Mutating an antibody Fv against the TrpR-like protein YerC/YecD

Target, YerC/YecD from the Terrabacteria group (possibly a single domain): MEYKYKAMGEEINELYRAILKLNSIEECYKFFDDLCTINEIEAFGQRLEVAKLIDQKVTYQEIERRTGVSAATISKISKAYMYGPGGYKLIIEKLKD

Starting Fv: VH: EVQLVQSGPELKKPGASVKVSCKASGYTFTDHNMNWVRQAPGQGLEWMGWIDTGSGEPTYADDFKGRFVFSLDTSVSTAYLQISSLKAEDTAVYYCERMGRDSNWGQGTLVTVSS VL: DIQVTQSPSSLSASVGDRVTITCITSTDDVDLLNWYQQKPGKVPKLLISGTAYLNPGVPSRFSGSGSGTDFTLTISSLQPEDVATYYCLQLDDEPDTFGQGTKVEIK

Folding the sequences together gives this model.
């Protein structure tokens, strides 16, 4: 693999293989409820919501107004969107189907 | 093709003002925010701040609060950097850069300030 | 503000040598660090975004990695066209901060 990711290893690969076995929202609730704290789940959902608004070219000020997320947090998500490996763009497109 | 074309070099005396333009083409101007970066002769790159091309709201690094003003004219897809009360230490090349992984840089504008 | 210390300030190496350039951040919560190349007389060019993500059209001999406060740019086999000054930029927390630069030359 020519590309490297932030966290790599057999344990991480096994986590992703487990995620790929999930086939319904109910299975996702069960697995992520066991795996994560409530705060972690809410943070992941919030990051995805903000990333979708960034993809739609909503201004940072308007995102802050709609979501209550701080400008600093919105900036960090936007930089991950702009400079990351394209994971947000990938999943946002797949969600449109 | 994405292009950022900056205004030509400027020779100024201390105390004067200068306005550098950065005209964008090949994309929707308000879709991408704009960085400004300074490079003094023989020196490294220095991040000055950025402007939200959708709202016109600028953000400045601390050393650039005051005499440095970012602005836009979206009708001509152009970003501006204005420097007032010029000092000799303002002598540098000033770059505009379109934010994002598909980063594009203007060609740079040399501003020379000398007595 | 996050401080970024880049080393070395300059290096000289032979064609084919492995070259490593390091940026050290003052905090360990930086995830986003870009690498730029500026060839003599040219404008800077983004090589690697977000620590490790190679930009399209950039040769595969370039790679980036990060661990804790240490971020590296590696050129696996230095080529004559790689003569340039290299800069890192932490952009995880504003103000964004460039490293001081590393001038790479051929012996």
């Amino acid at each position: 693999m020519e590309y490297k990711y932030k966290a790599m290893g057999e344990e991480i690969n096994e986590l992703y293989r487990a995620i790929l076995k999930l086939n319904s929202i109910e299975e996702c609730y069960k697995f992520f409820d066991d795996l994560c704290t409530i705060n972690e789940i809410e943070a992941f959902g919030q990051r995805l919501e903000v990333a979708k608004l960034i993809d739609q070219k909503v201004t940072y000020q308007e995102i802050e107004r709609r979501t209550g997320v701080s400008a600093a947090t919105i900036s960090k998500i936007s930089k991950a969107y702009m400079y990351g490996p394209g994971g947000y763009k990938l999943i946002i497109e797949k969600l449109k189907d | 093709e994405v292009q950022l074309v900056q205004s030509g070099p400027e020779l100024k005396k201390p105390g004067a003002s200068v306005k550098v333009s950065c005209k964008a083409s090949g994309y929707t101007f308000t879709d991408h925010n704009m960085n400004w970066v300074r490079q003094a002769p023989g020196q490294g790159l220095e991040w000055m701040g950025w402007i939200d091309t959708g709202s016109g709201e600028p953000t400045y690094a601390d050393d650039f609060k005051g005499r440095f003003v970012f602005s836009l004219d979206t009708s001509v897809s152009t970003a501006y950097l204005q420097i007032s009360s010029l000092k000799a230490e303002d002598t540098a090349v000033y770059y505009c850069e379109r934010m994002g992984r598909d980063s594009n840089w203007g060609q740079g504008t040399l501003v020379t300030v000398s007595s | 503000d996050i401080q970024v210390t880049q080393s070395p300030s300059s290096l000289s190496a032979s064609v084919g040598d492995r070259v490593t350039i390091t940026c050290i951040t003052s905090t360990d919560d930086v995830d986003l660090l870009n690498w730029y190349q500026q060839k003599p007389g040219k404008v800077p060019k983004l090589l690697i975004s977000g620590t490790a993500y190679l930009n399209p059209g950039v040769p595969s001999r370039f790679s980036g990695s990060g661990s804790g406060t240490d971020f590296t740019l590696t050129i696996s086999s230095l080529q004559p066209e790689d003569v340039a000054t290299y800069y890192c930029l932490q952009l995880d927390d504003e103000p964004d901060t460039f490293g001081q630069g590393t001038k790479v030359e051929i012996k």

Numbering is sequential along each chain, and residues labelled VH or VL are the antibody's, while the rest are the target's. The site centres on a helical stretch bearing Lys79, Ala80, Met82 and Tyr83, followed by the loop residues Gly84 and Pro85. VH also reaches Lys57 and Tyr60, and VL approaches the target's N-terminus. All structures and binding effects here are computed, not measured. Each variant is compared with the parent sequence, the best design up to that point.

The first variant is VL A52V, in CDR-L2, where alanine only grazes Lys4. Predicted affinity increases. Valine packs against Lys4 and Tyr5, and this added nonpolar contact probably outweighs the loss of a backbone hydrogen bond between VH Arg101 and Met82. The mutation joins the parent sequence.

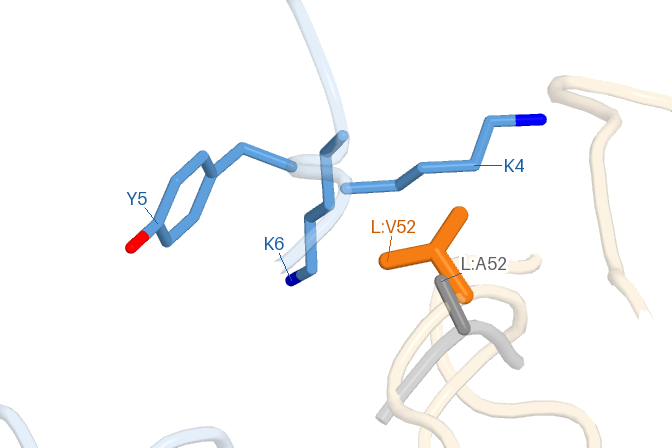
VL A52V beside Lys4, Tyr5 and Lys6, with the old side chain gray, the new one orange and the target's residues blue. Each close-up shows one of several predicted models, with close polar atoms joined by dashes; the text follows the consensus of the predictions, so the two can differ.

VL S49W changes a framework serine that lies against Tyr83 and hydrogen-bonds to its backbone. Predicted binding is far weaker, and the complex can no longer be modelled reliably. Tryptophan is probably too large for this space and cannot replace the serine hydroxyl. Serine stays.

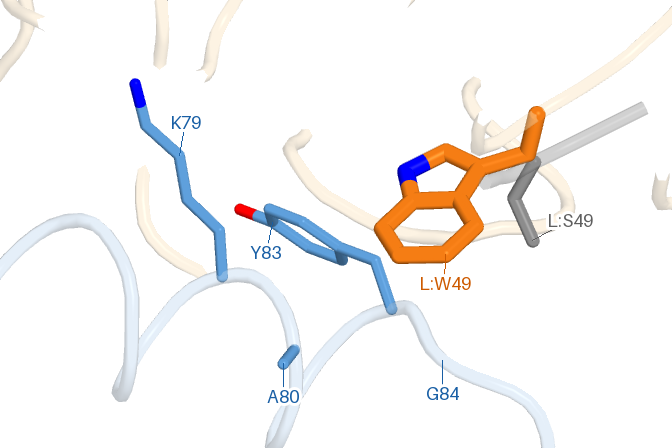
VL S49W with Lys79, Ala80, Tyr83 and Gly84.

VL E94Q, in CDR-L3, neutralizes a glutamate that hydrogen-bonds to Ser75 and forms a salt bridge with Lys79. This variant is predicted to bind more weakly. Glutamine keeps the hydrogen bond but loses the salt bridge, while VH Met99 shifts from Met82 to Tyr83. Since the two side chains are similar in shape, the charge is the likely difference, and glutamate is retained.

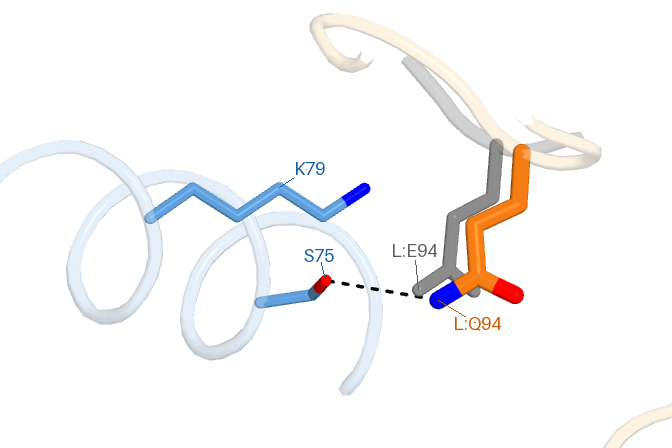
VL E94Q with Ser75 and Lys79.

VL N34A shortens a CDR-L1 asparagine that brushes Tyr83. Predicted affinity is essentially unchanged. Alanine makes no lasting contact with the target, suggesting that the asparagine contributes little. The parent sequence stands.

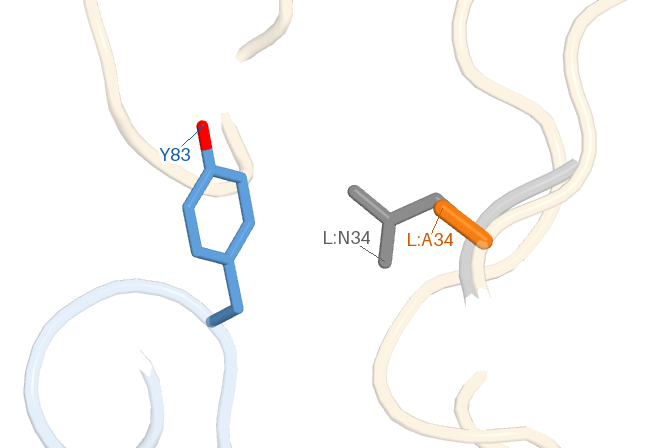
VL N34A with Tyr83.

VL Y53W enlarges a CDR-L2 ring that rests on Tyr5, Gly84 and Pro85. The predicted effect is negative. Tryptophan keeps Gly84 and Pro85, trades Tyr5 for Lys6 and Tyr83, and hydrogen-bonds to the Lys4 backbone. These contacts do not explain the decline, though the larger ring may fit awkwardly. The mutation is dropped.

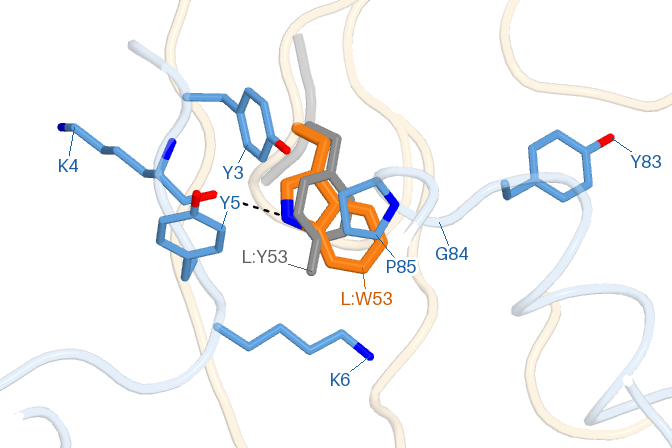
VL Y53W among Tyr3, Lys4, Tyr5, Lys6, Tyr83, Gly84 and Pro85.

VH R101L replaces a CDR-H3 arginine that packs against Tyr83. Predicted affinity decreases sharply. Leucine still packs against Tyr83, so the contacts offer no explanation for so large a loss. Arginine remains.

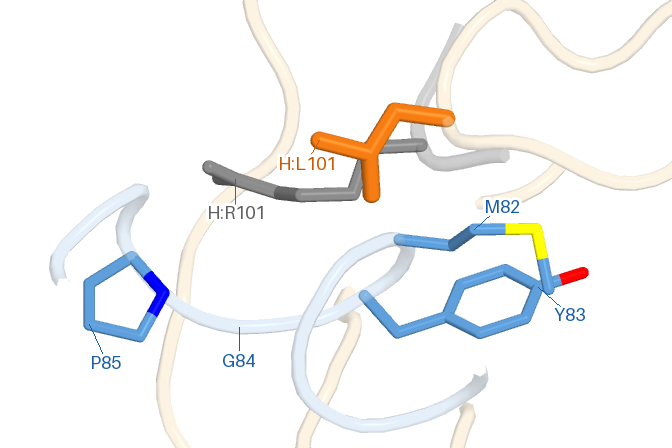
VH R101L with Met82, Tyr83, Gly84 and Pro85.

VL L33F/N55Q/D92F alters two residues with no steady hold on the target and a CDR-L3 aspartate that just reaches Lys76. Predicted binding is weaker. VL Phe92 packs against Lys76, while VL Phe33 and VL Gln55 stay out of contact. The cost could lie in the antibody's own packing, but it cannot be assigned to one mutation, and none is kept.

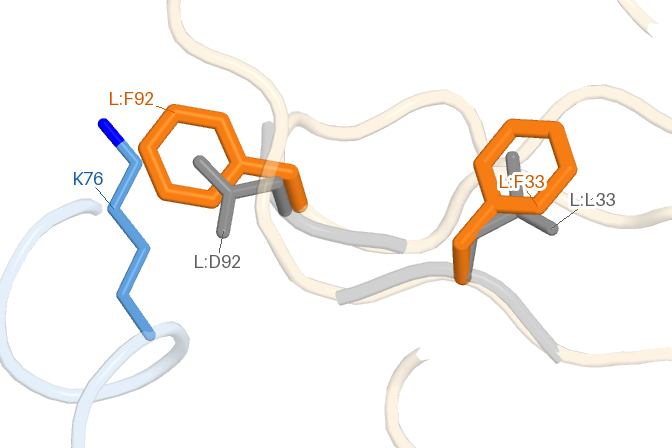
VL D92F and VL L33F, with Lys76 drawn.

VL Y53V puts a smaller side chain in place of the ring on Tyr5, Gly84 and Pro85. Predicted binding is about the same. Valine touches Tyr3 and Pro85, VL Val52 moves from Tyr5 to Tyr3, and VL Gly50 gains a backbone hydrogen bond to Tyr83. Such adjustments may compensate for the missing ring, so this position seems to accept shrinking more readily than growth. The parent sequence keeps tyrosine.

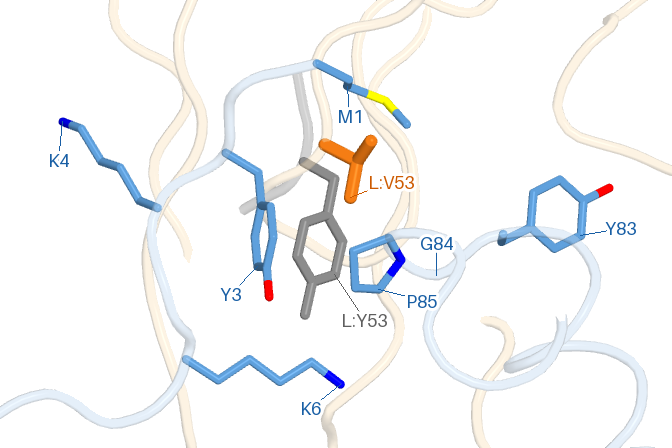
VL Y53V among Met1, Tyr3, Lys4, Lys6, Tyr83, Gly84 and Pro85.

VH N33F/VL G50K changes a CDR-H1 asparagine in light contact with Tyr60 and a CDR-L2 glycine in light contact with Tyr83. The pair is predicted to bind more tightly. VH Phe33 takes over from VH Trp50 in packing against Tyr60. VL Lys50 lies along Ala80, Tyr83 and Gly84, although its positive charge comes close to that of Lys6. Better packing at either place could account for the gain, and both mutations are carried forward.

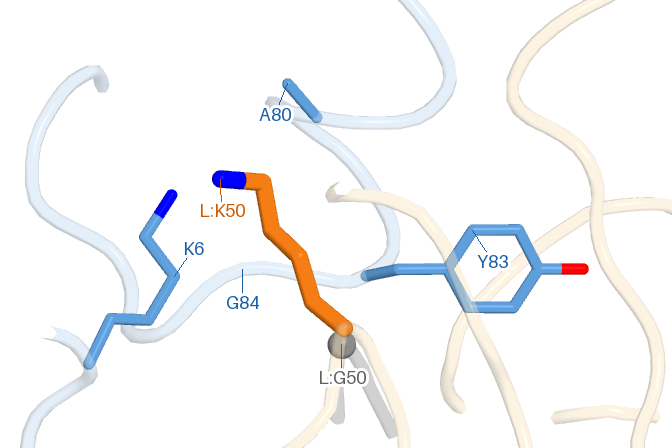
VL G50K with Lys6, Ala80, Tyr83 and Gly84.

VH F33N/VL L91E removes that ring from Tyr60 and changes a CDR-L3 leucine that packs against Lys79 and Tyr83 and hydrogen-bonds to Lys79 through its backbone. The predicted effect is strongly negative, and no dependable binding pose emerges. Earlier designs tolerate VH Asn33, which casts suspicion on placing a charge in the leucine's snug position, though this variant does not separate the two mutations. Both are discarded.

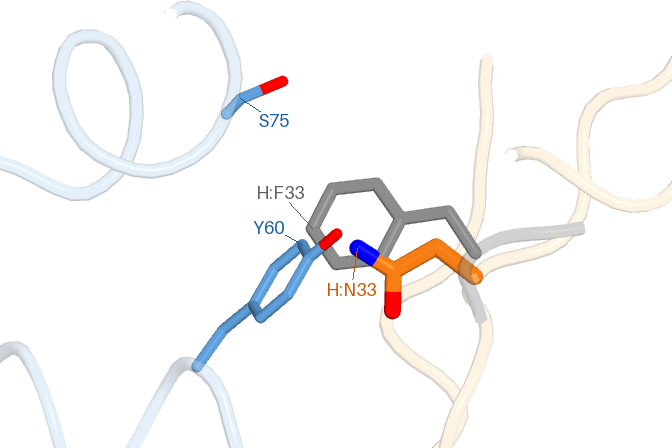
VH F33N with Tyr60 and Ser75, the variant laid onto the earlier design's pose.

VH D52E lengthens a CDR-H2 aspartate that hardly reaches Tyr60. Predicted binding is stronger. Glutamate packs against the tyrosine, although VL Asn34 loses contact with Tyr83. With the charge unchanged, the reach of one extra methylene is the likely benefit. The parent sequence takes on this mutation.

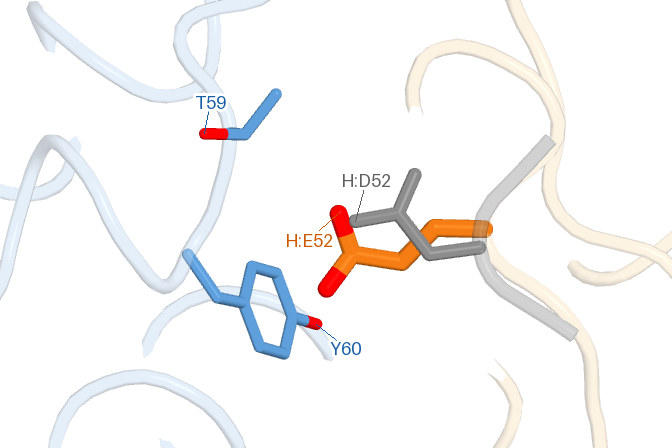
VH D52E with Thr59 and Tyr60, the old binder laid onto the new pose.

VL D92W replaces an aspartate that, in the current parent sequence, forms a salt bridge with Lys76. Predicted affinity increases. Tryptophan packs against Lys76 and the neighbouring VL Asp93 takes up the salt bridge, while VL Lys50 withdraws from Tyr83 and Gly84. A lysine offers both a hydrocarbon stem and a charged tip, and this arrangement appears to use both. Phenylalanine also packed here in the weaker triple variant, but its own effect there is unknown. Tryptophan is kept.

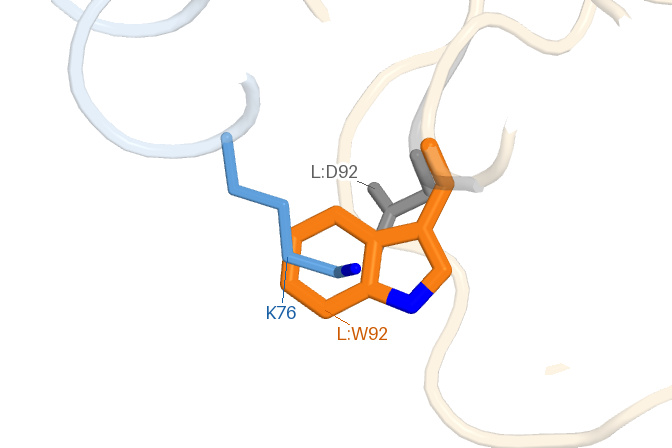
VL D92W with Lys76.

VH G54N/VL K50N/VL D96E changes a CDR-H2 glycine with no regular target contact, the lysine that touches Ala80 and sits near Lys6, and a CDR-L3 aspartate paired with Lys79. The predicted effect is positive. VH Asn54 hydrogen-bonds to the Lys57 backbone and packs against Thr59. VL Asn50 hydrogen-bonds to Lys6 and touches Tyr83, VL Asp31 gains a backbone hydrogen bond to Lys6, and VL Glu96 preserves the salt bridge. Relief of charge repulsion and the new hydrogen bonds are plausible causes, but their shares are unknown. All three mutations enter the parent sequence.

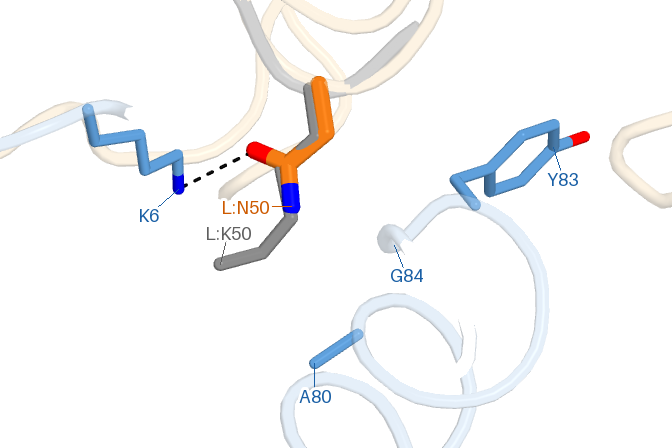
VL K50N with Lys6, Ala80, Tyr83 and Gly84.

VL L91K puts a positive charge in place of the leucine lying against Lys79 and Tyr83. Predicted affinity decreases. Lysine keeps the backbone hydrogen bond and the Tyr83 contact but no longer packs against Lys79. Together with the glutamate variant, this suggests that the position suits a nonpolar side chain better than either charge. Leucine stays.

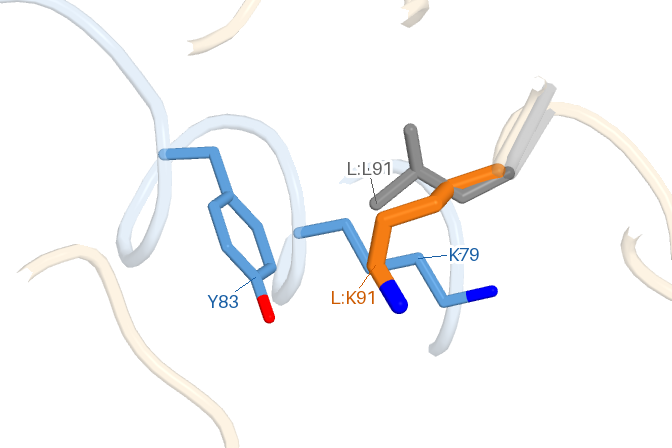
VL L91K with Lys79 and Tyr83.

VH R101P replaces the arginine that packs against Tyr83 and now shares a backbone hydrogen bond with Met82. The predicted effect is neutral. Proline gives up both contacts and packs against Met82 instead. Arginine's charge therefore seems dispensable, at least in this parent sequence, and why leucine fared so badly remains unclear. The mutation is not adopted.

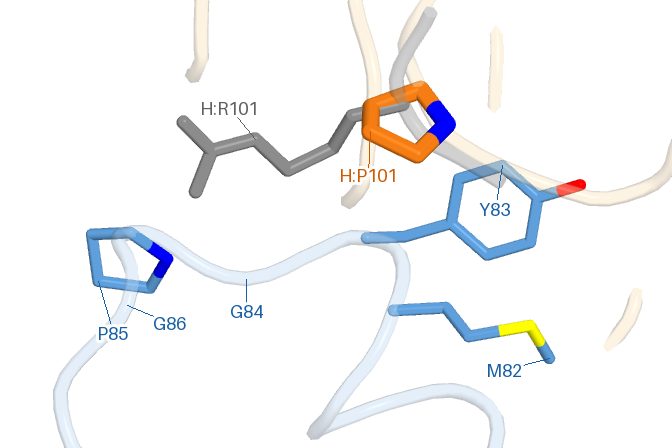
VH R101P with Met82, Tyr83, Gly84, Pro85 and Gly86.

The best design overall carries VH N33F/D52E/G54N and VL G50N/A52V/D92W/D96E. It is predicted to bind far more tightly than the starting Fv, and its interface is modelled with confidence.

Final Fv: VH: EVQLVQSGPELKKPGASVKVSCKASGYTFTDHFMNWVRQAPGQGLEWMGWIETNSGEPTYADDFKGRFVFSLDTSVSTAYLQISSLKAEDTAVYYCERMGRDSNWGQGTLVTVSS VL: DIQVTQSPSSLSASVGDRVTITCITSTDDVDLLNWYQQKPGKVPKLLISNTVYLNPGVPSRFSGSGSGTDFTLTISSLQPEDVATYYCLQLWDEPETFGQGTKVEIK

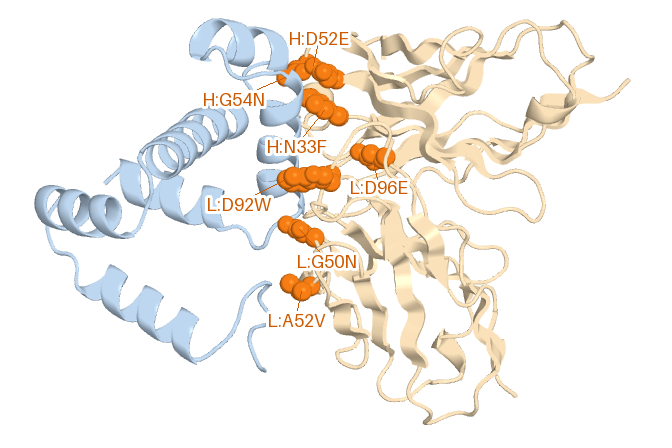
The whole final complex, with the target pale blue, the binder pale orange and side chains that differ from the start as orange spheres.

The predictions favor a binder built around Tyr83 and Lys79. Tyr83 is enclosed by VH Met99, Gly100 and Arg101 and by VL Leu46, Ser49, Asn50 and Leu91, with a small polar residue preferred to a bulky one at VL 49 and a nonpolar one preferred at VL 91. Lys79 calls for acidic partners at VL 94 and 96, and Lys76 for an aromatic at VL 92 beside an acid at VL 93. Toward the N-terminus, valine at VL 52 is favored, as is tyrosine or valine at VL 53. Around Thr59 and Tyr60, the favored set is glutamate at VH 52 with phenylalanine at VH 33 and asparagine at VH 54. Those last two, like the neutral hydrogen-bonding asparagine at VL 50, are supported only in combination with other mutations. The predictions argue against tryptophan at VL 49 or 53, a charge at VL 91, loss of the charge at VL 94, and leucine at VH 101.